Which side chains suit a strongly basic patch on an ArsR-family regulator?

The residue to watch at this site is an arginine on a target helix, with lysines and more arginines around it and a single tyrosine one helical step away. The target is an ArsR family transcriptional regulator from Archaea, and the binder is a 92-residue minibinder. Every structure and every ranking here is computed from a modelled interface, not measured, so whether any of these designs really binds is unknown.

Target sequence: MDLPPNIQLTKRAMLRWFALSFGLISEKESRSTILDVLDALFFFHFAKKQPSTNEILEFLQQQSKPVSDKLLRYHLKRLIDAGFLQRKKLKYFFAHSPYAEKHDLKAGFNHNVTSSINKSLADIESVLDRLSHTYRQ
Starting binder sequence: EDYETQLQALYKQAERIEKKLEKEGGSPEGLEDIMEENEDYLDDLYGFYFEQKDKAKSEKEVKAVDKEVDRMAKNQKKKMEKRKKEVAAASQ

Predicted structure:
Amino acid sequence: MDLPPNIQLTKRAMLRWFALSFGLISEKESRSTILDVLDALFFFHFAKKQPSTNEILEFLQQQSKPVSDKLLRYHLKRLIDAGFLQRKKLKYFFAHSPYAEKHDLKAGFNHNVTSSINKSLADIESVLDRLSHTYRQ
Amino acid sequence: EDYETQLQALYKQAERIEKKLEKEGGSPEGLEDIMEENEDYLDDLYGFYFEQKDKAKSEKEVKAVDKEVDRMAKNQKKKMEKRKKEVAAASQ
Repeated sequence: MDLPPNIQLTKRAMLRWFALSFGLISEKESRSTILDVLDALFFFHFAKKQPSTNEILEFLQQQSKPVSDKLLRYHLKRLIDAGFLQRKKLKYFFAHSPYAEKHDLKAGFNHNVTSSINKSLADIESVLDRLSHTYRQ
Repeated sequence: EDYETQLQALYKQAERIEKKLEKEGGSPEGLEDIMEENEDYLDDLYGFYFEQKDKAKSEKEVKAVDKEVDRMAKNQKKKMEKRKKEVAAASQ
């Protein structure tokens, strides 16, 4: 999904674009609990804190956006599986690069998410080459 | 996998964590590792819930899965919290 050039980018719109682009929500979804979870994770990140599950729940309660423990953990797991998030010693944080500052979100994304996507794309290209040979007889 | 097979795998996972808790959960270091494994279990358990909720054909089926998952989660959280308190008390 391309970033829309003619839409004013609010924090919410940027979070929605991010979630849509990585398949974390569908275009049909108007309610977006995962956007509230992402907002909480970015808040803690820029506050230089690594929250526990309970600290995230409490933050969302304070923002009048309560979420069940079950749903919160579901969203956190999806972010971990996508490579955006890690959990260690019961604390959550955005995945970082060992070759950059821990708070460098772009380096962490490049190391943990973009590199994996590029490897998959290279694998796809290799398979297409093999298919081309196969069908040429 | 069907519902019963996945549920039994979750029960076995919980059982393995309990056995580790008995063997290795008496030290702060051992307990920390087991608590991380229990977080993975809770992730798998709630993943199972949402998968079954998406497949459910009736609200009755959703309620049944919800009840079972909540019971299993509550049980494991209680075991971890109890052991955490015991280890903390022994460290004073």

That arginine is the target's Arg73. Its helix also presents Asp69, Lys70, Leu71, Tyr74, Lys77 and Arg78, while a nearby strand and loop add Arg87, Lys88, Lys89 and Leu90. The starting binder meets this surface mostly with helix 2. There, Glu39 forms a salt bridge with Arg73, Glu36, Asp40 and Asp43 do the same with Arg87, and Tyr46, Tyr49 and Phe50 lie against Lys70 and its neighbors. On helix 3, Asp66 and Asp70 pair with Lys70, and the binder's own Lys77 pairs with the target's Asp69. The starting design is the first parent.

The first mutant carries E32Y and E39Y, both on helix 2. In the parent, Glu32 rests on Lys89, and Glu39 holds Arg73 while packing against Arg87 and Leu90. This mutant ranks far lower, and the parent stays. The model no longer settles on a placement it trusts, so there are no new contacts to read. Tyrosine has no negative charge to offer Arg73, which is a plausible reason, though E32Y changed at the same time.

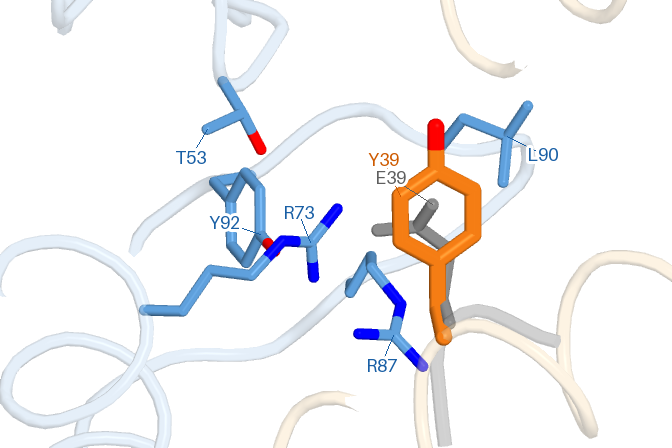
Close-up of E39Y, with the old side chain in gray, the new one in orange and the target's Thr53, Arg73, Arg87, Leu90 and Tyr92 in blue. Throughout, dashed lines are the polar contacts of just the one model drawn; the text goes by what most predictions agree on, which may be fewer bonds.

Next come Y46D and Y49I. Tyr46 hydrogen-bonds to the target's Asp69 and packs on Lys70 and Arg73; Tyr49 packs on Lys70. The pair is computed to be unfavorable, and the parent is kept. The binder shifts to a different pose, in which Asp46 forms a salt bridge with Arg87 and Ile49 has no steady partner. Losing two aromatic rings from the Lys70 area probably costs more than one new charge pair returns.

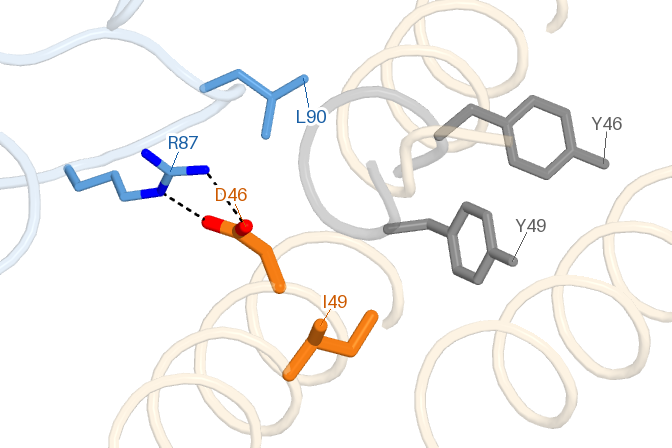
Close-up of Y46D and Y49I, the old binder laid onto the new pose, with the target's Arg87 and Leu90.

Another mutant combines E37L and D43N. Glu37 has no steady contact with the target, while Asp43 packs on the target's Lys77 and forms a salt bridge with Arg87. This one ranks higher and becomes the parent. Asn43 now hydrogen-bonds to Arg73 and Tyr92 and still packs on Lys77; Leu37 touches nothing steadily. Glu39 also gains a hydrogen bond to Thr53. A neutral amide can pair with both an arginine and a tyrosine, which may be what helps, but E37L was never separated from it.

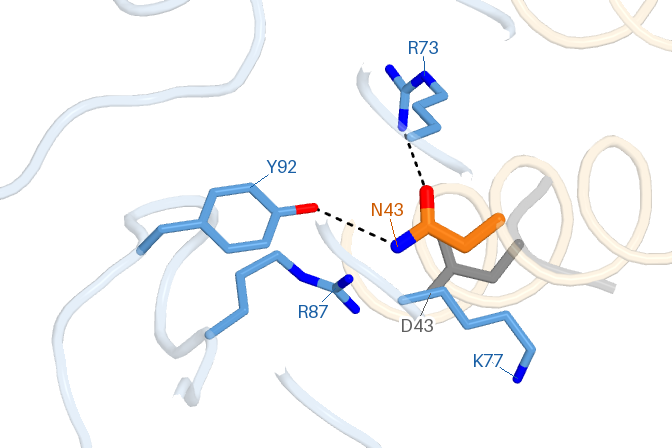
Close-up of D43N with the target's Arg73, Lys77, Arg87 and Tyr92.

On the new parent, M35T and Y49F are tried together. Met35 packs on Leu90, and Tyr49 packs on Lys70. The mutant is expected to be a weaker binder, so it is dropped. Both new residues keep the old partners, while Glu39 trades its hydrogen bond to Thr53 for packing on Leu90. Threonine is smaller and less greasy than methionine, which may weaken the cover over Leu90, but the contacts alone don't settle it.

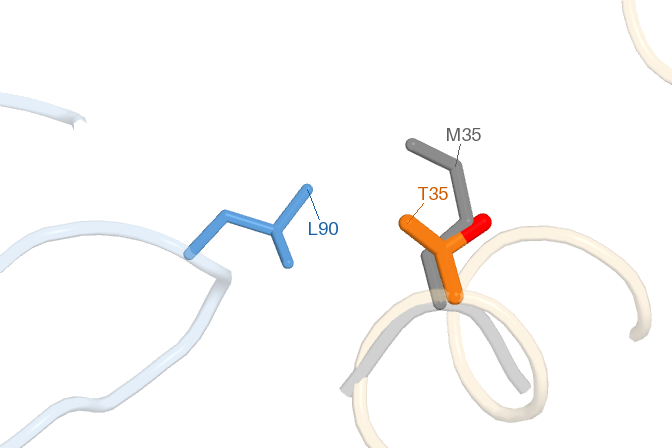
Close-up of M35T with the target's Leu90.

L42R and F50G follow, also on helix 2. Leu42 packs on Arg73, and Phe50 lies across Lys70, Leu71 and Tyr74. The result is computed to be strongly unfavorable, and the parent stands. Arg42 finds a salt bridge with the target's Asp69 but sits close to Arg73, a like charge, and Gly50 only grazes Tyr74. The binder's Lys77 loses its own bridge to Asp69. Removing the whole phenylalanine side chain likely leaves a hole, though the two mutations can't be weighed separately.

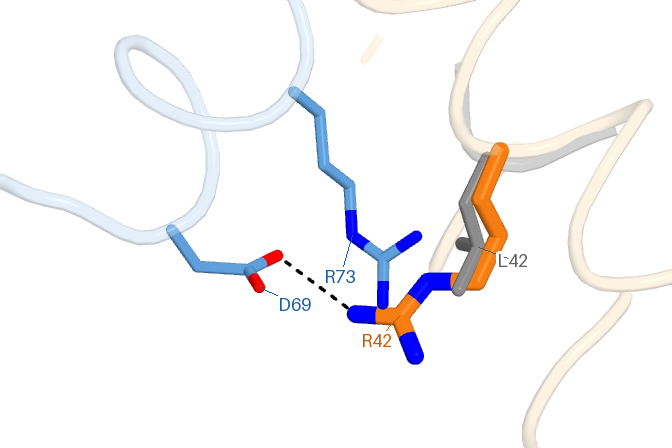
Close-up of L42R with the target's Asp69 and Arg73.

The next mutant has E32W and E36Y. Glu32 now has only a slight contact with Lys89. Glu36 does much more: its side chain forms a salt bridge with Arg87 and hydrogen-bonds to the backbone of Leu90, and its own backbone hydrogen-bonds to Arg87. The mutant ranks far lower and is not carried forward. No reliable pose comes out of the model. Swapping two acids for bulky aromatics beside a basic strand and loop removes charge pairing, a likely part of the problem.

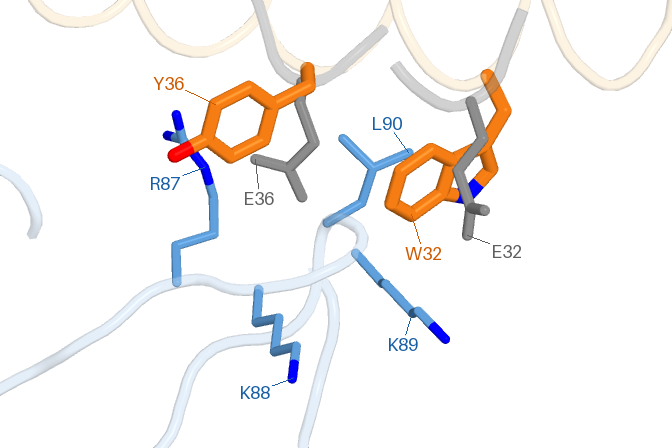
Close-up of E36Y and E32W with the target's Arg87, Lys88, Lys89 and Leu90.

E36L is then paired with D66L, which sits on helix 3, where Asp66 forms a salt bridge with Lys70. Glu36 is in the same role as before. This mutant ranks lower, and the parent remains. Leu36 packs on Lys89 and Leu90 but has lost its ties to Arg87, and Leu66 has no steady contact. Tyr49 does pick up a hydrogen bond to Lys70. Two salt bridges are gone, and greasy contact probably doesn't replace them.

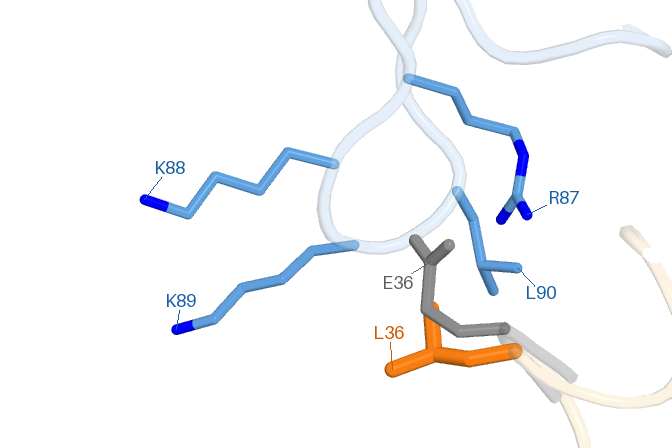
Close-up of E36L with the target's Arg87, Lys88, Lys89 and Leu90.

L42T and F50W revisit two positions, with Leu42 on Arg73 and Phe50 on Lys70, Leu71 and Tyr74. The pair is expected to be a much weaker binder, and the parent is unchanged. Yet Thr42 still packs on Arg73, and Trp50 keeps all of its partners and adds a hydrogen bond to the backbone of Lys70. The binder's Lys77 again loses its bridge to Asp69. These contacts don't account for so large a drop; a poorer fit for the bigger tryptophan is one possibility.

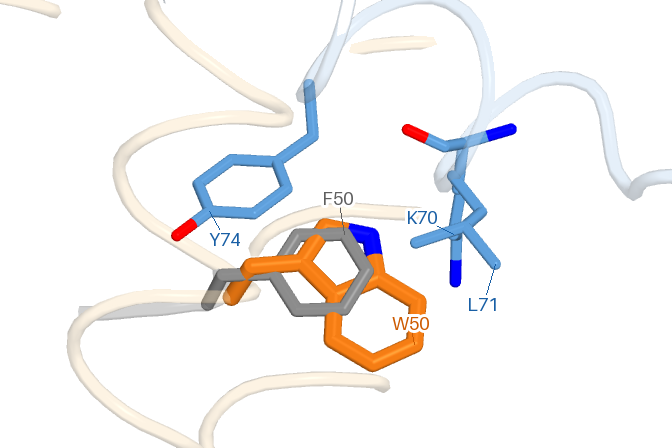
Close-up of F50W with the target's Lys70, Leu71 and Tyr74.

Now G47F on helix 2 is joined by K63A on helix 3. Gly47 scarcely meets Tyr74, and Lys63 has no steady contact. The mutant is computed to be favorable and becomes the new parent. Phe47 packs on Tyr74, Lys77 and Arg78, while Ala63 still touches nothing steadily. An aromatic ring can lie against both a tyrosine and the long side chains of basic residues, so Phe47 is the likelier contributor, though K63A was not tested apart from it.

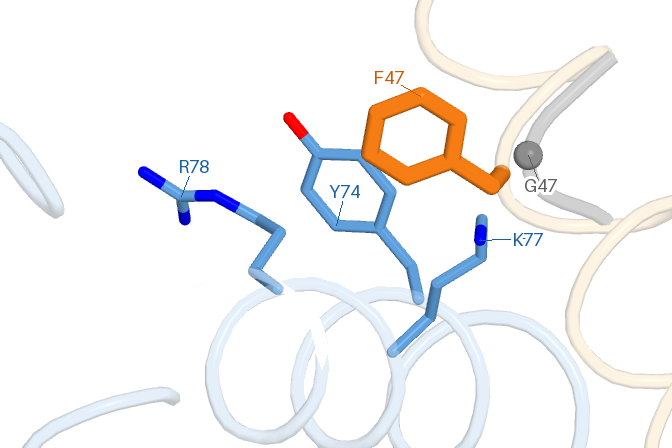
Close-up of G47F with the target's Tyr74, Lys77 and Arg78.

D33E and L42K are made on that parent. Asp33 has no steady contact, and Leu42 packs on Arg73. The mutant ranks far lower, and the parent holds. Lys42 still packs on Arg73, but now as a like charge, which is the probable trouble. Glu33 stays without a partner, and Tyr49 loses its packing on Lys70, even as Tyr11 gains a hydrogen bond to the target's Asp69.

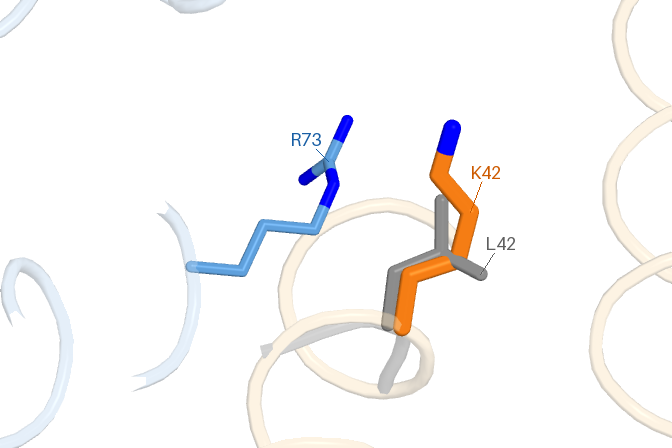
Close-up of L42K with the target's Arg73.

K55N, on helix 2, and K79L, on helix 3, change two residues that have no steady contact with the target. The outcome is strongly unfavorable by computation, and the parent is kept. The model gives no placement worth trusting. Nothing in the contacts explains this; an effect on the binder's own fold is possible but not shown.

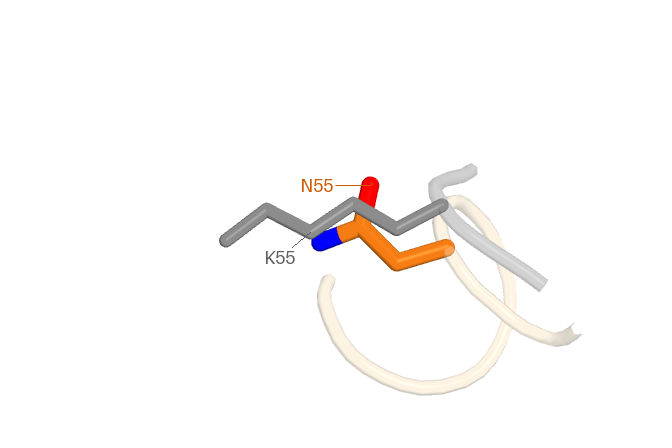
Close-up of K55N, with no target residue near enough to be drawn.

The next mutant brings E39M and Y46F. Glu39 holds Arg73 and packs on Arg87 and Leu90; Tyr46 packs on Lys70 and Arg73. It is expected to be a far weaker binder, so the parent stays. Again the pose is not dependable. Methionine has no charge to pair with Arg73, a reasonable suspect, but Y46F shares the blame.

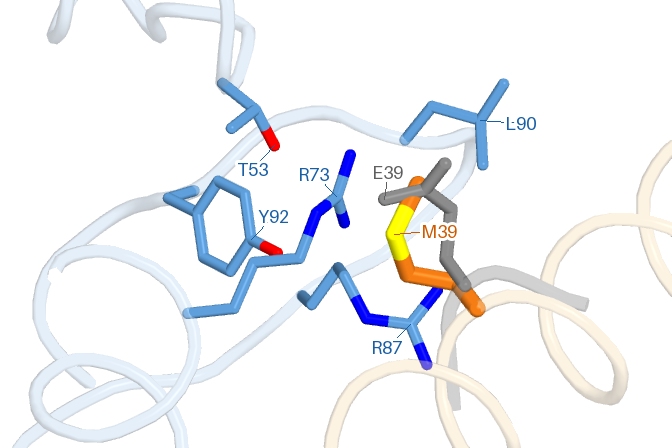
Close-up of E39M with the target's Thr53, Arg73, Arg87, Leu90 and Tyr92.

E39Y returns, this time with F50L. Glu39 has the contacts just described, and Phe50 covers Lys70, Leu71 and Tyr74. The mutant ranks far below the parent, which is retained. The binder can't be placed with confidence. Loss of the charge at 39 fits here too, while leucine at 50 also gives up an aromatic ring.

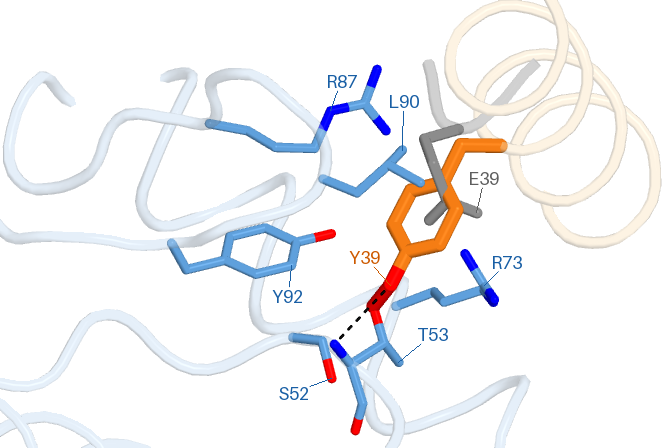
Close-up of E39Y with the target's Ser52, Thr53, Arg73, Arg87, Leu90 and Tyr92.

F47H and D66S test one recent residue and one older one. Phe47 packs on Tyr74, Lys77 and Arg78; Asp66 forms a salt bridge with Lys70. The mutant ranks level with the parent, which is not replaced. His47 keeps Tyr74 and Lys77 but not Arg78, and Ser66 makes only slight contact with Lys70. Histidine is still an aromatic ring, which may be why so little changes.

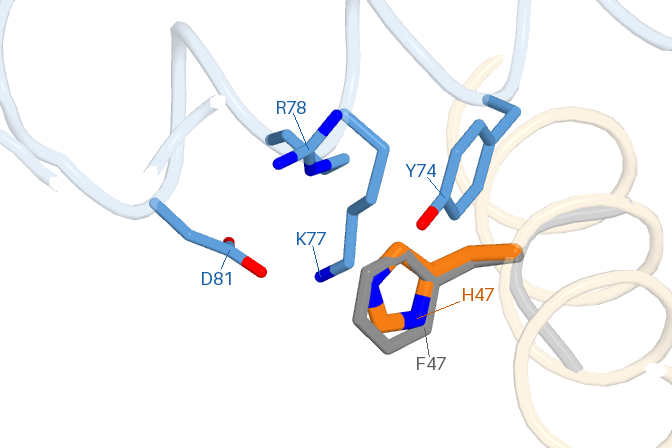
Close-up of F47H with the target's Tyr74, Lys77, Arg78 and Asp81.

E39I is combined with Y46F. The parent's Glu39 bridges to Arg73, and Tyr46 packs on Lys70 and Arg73. This mutant is computed to be highly unfavorable and goes no further. Its pose is too uncertain to interpret. Isoleucine, like the other replacements at 39, leaves Arg73 without its acid, though Y46F is present again.

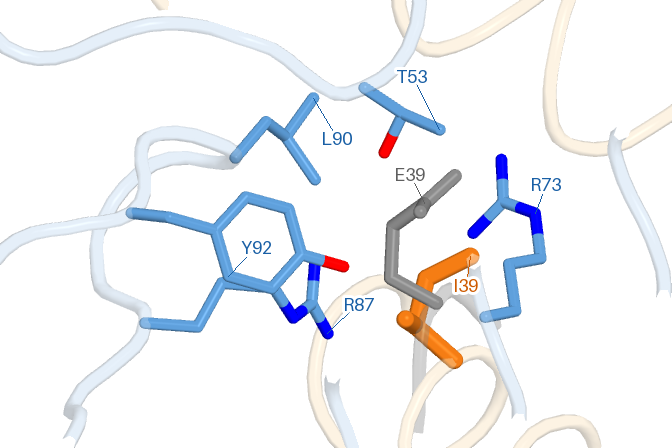
Close-up of E39I with the target's Thr53, Arg73, Arg87, Leu90 and Tyr92.

Y46I and Y49D alter both tyrosines, which pack on Lys70, with Tyr46 also on Arg73. The mutant ranks far lower, and the parent survives. Ile46 packs on Lys70, Arg73 and Tyr74, and Asp49 forms a salt bridge with Lys70, but the binder's Asp66 and Asp70 both lose theirs. The new acid perhaps just competes for a lysine that was already paired.

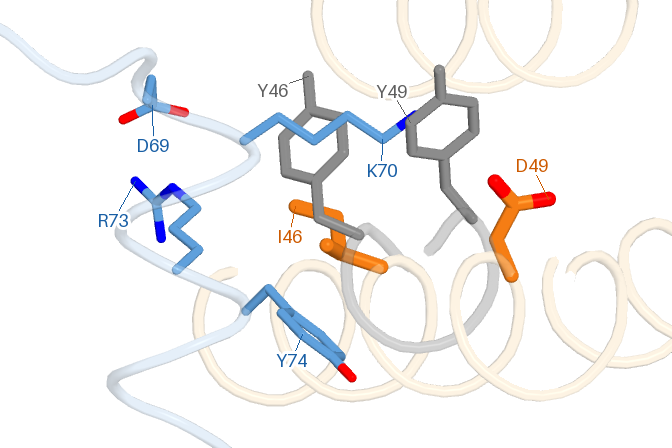
Close-up of Y46I and Y49D with the target's Asp69, Lys70, Arg73 and Tyr74.

E32A and D40N come together. Glu32 makes slight contact with Lys89, and Asp40 forms a salt bridge with Arg87. The pair is expected to bind much more weakly, and the parent is kept. No trustworthy pose is found. Asparagine can't supply the negative charge that Arg87 meets at 40, a likely factor, with E32A's share unknown.

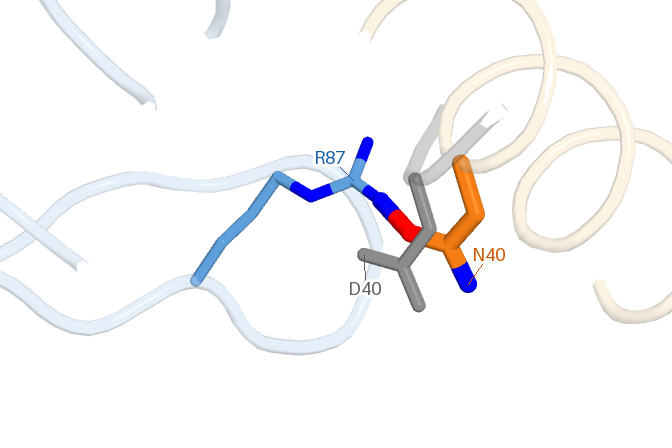
Close-up of D40N with the target's Arg87.

The best design is therefore the parent carrying E37L, D43N, G47F and K63A, and it ranks far higher than the starting binder.

Final binder sequence: EDYETQLQALYKQAERIEKKLEKEGGSPEGLEDIMELNEDYLNDLYFFYFEQKDKAKSEKEVAAVDKEVDRMAKNQKKKMEKRKKEVAAASQ

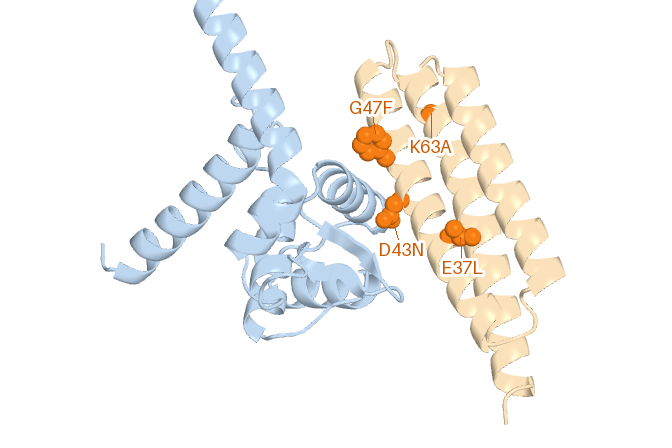
The whole final complex, target in pale blue and binder in pale orange, with the side chains that differ from the start as orange spheres.

What does this target want from a binder? The predictions favor acids facing its arginines: Glu39 for Arg73, and Glu36 and Asp40 for Arg87. Every replacement tried at these three positions ranks lower, though always alongside a second mutation. Acid is not the answer everywhere, because Asn43 arrives with a gain, and D66S comes with no clear loss when paired with F47H. Around Lys70 and Tyr74, aromatic side chains at 46, 49, 50 and 47 are favored. Position 47 accepts phenylalanine or histidine about equally, while at 50 even tryptophan comes with a large drop. Leucine at 42 and methionine at 35 look worth keeping against Arg73 and Leu90.

The things to avoid are a positive charge at 42, greasy or aromatic swaps for Glu36 and Glu39, and the loss of the ring at 50. Be careful, too, with residues that barely touch the target: changes at 32, and the K55N and K79L pair, accompany large drops that the contacts don't explain.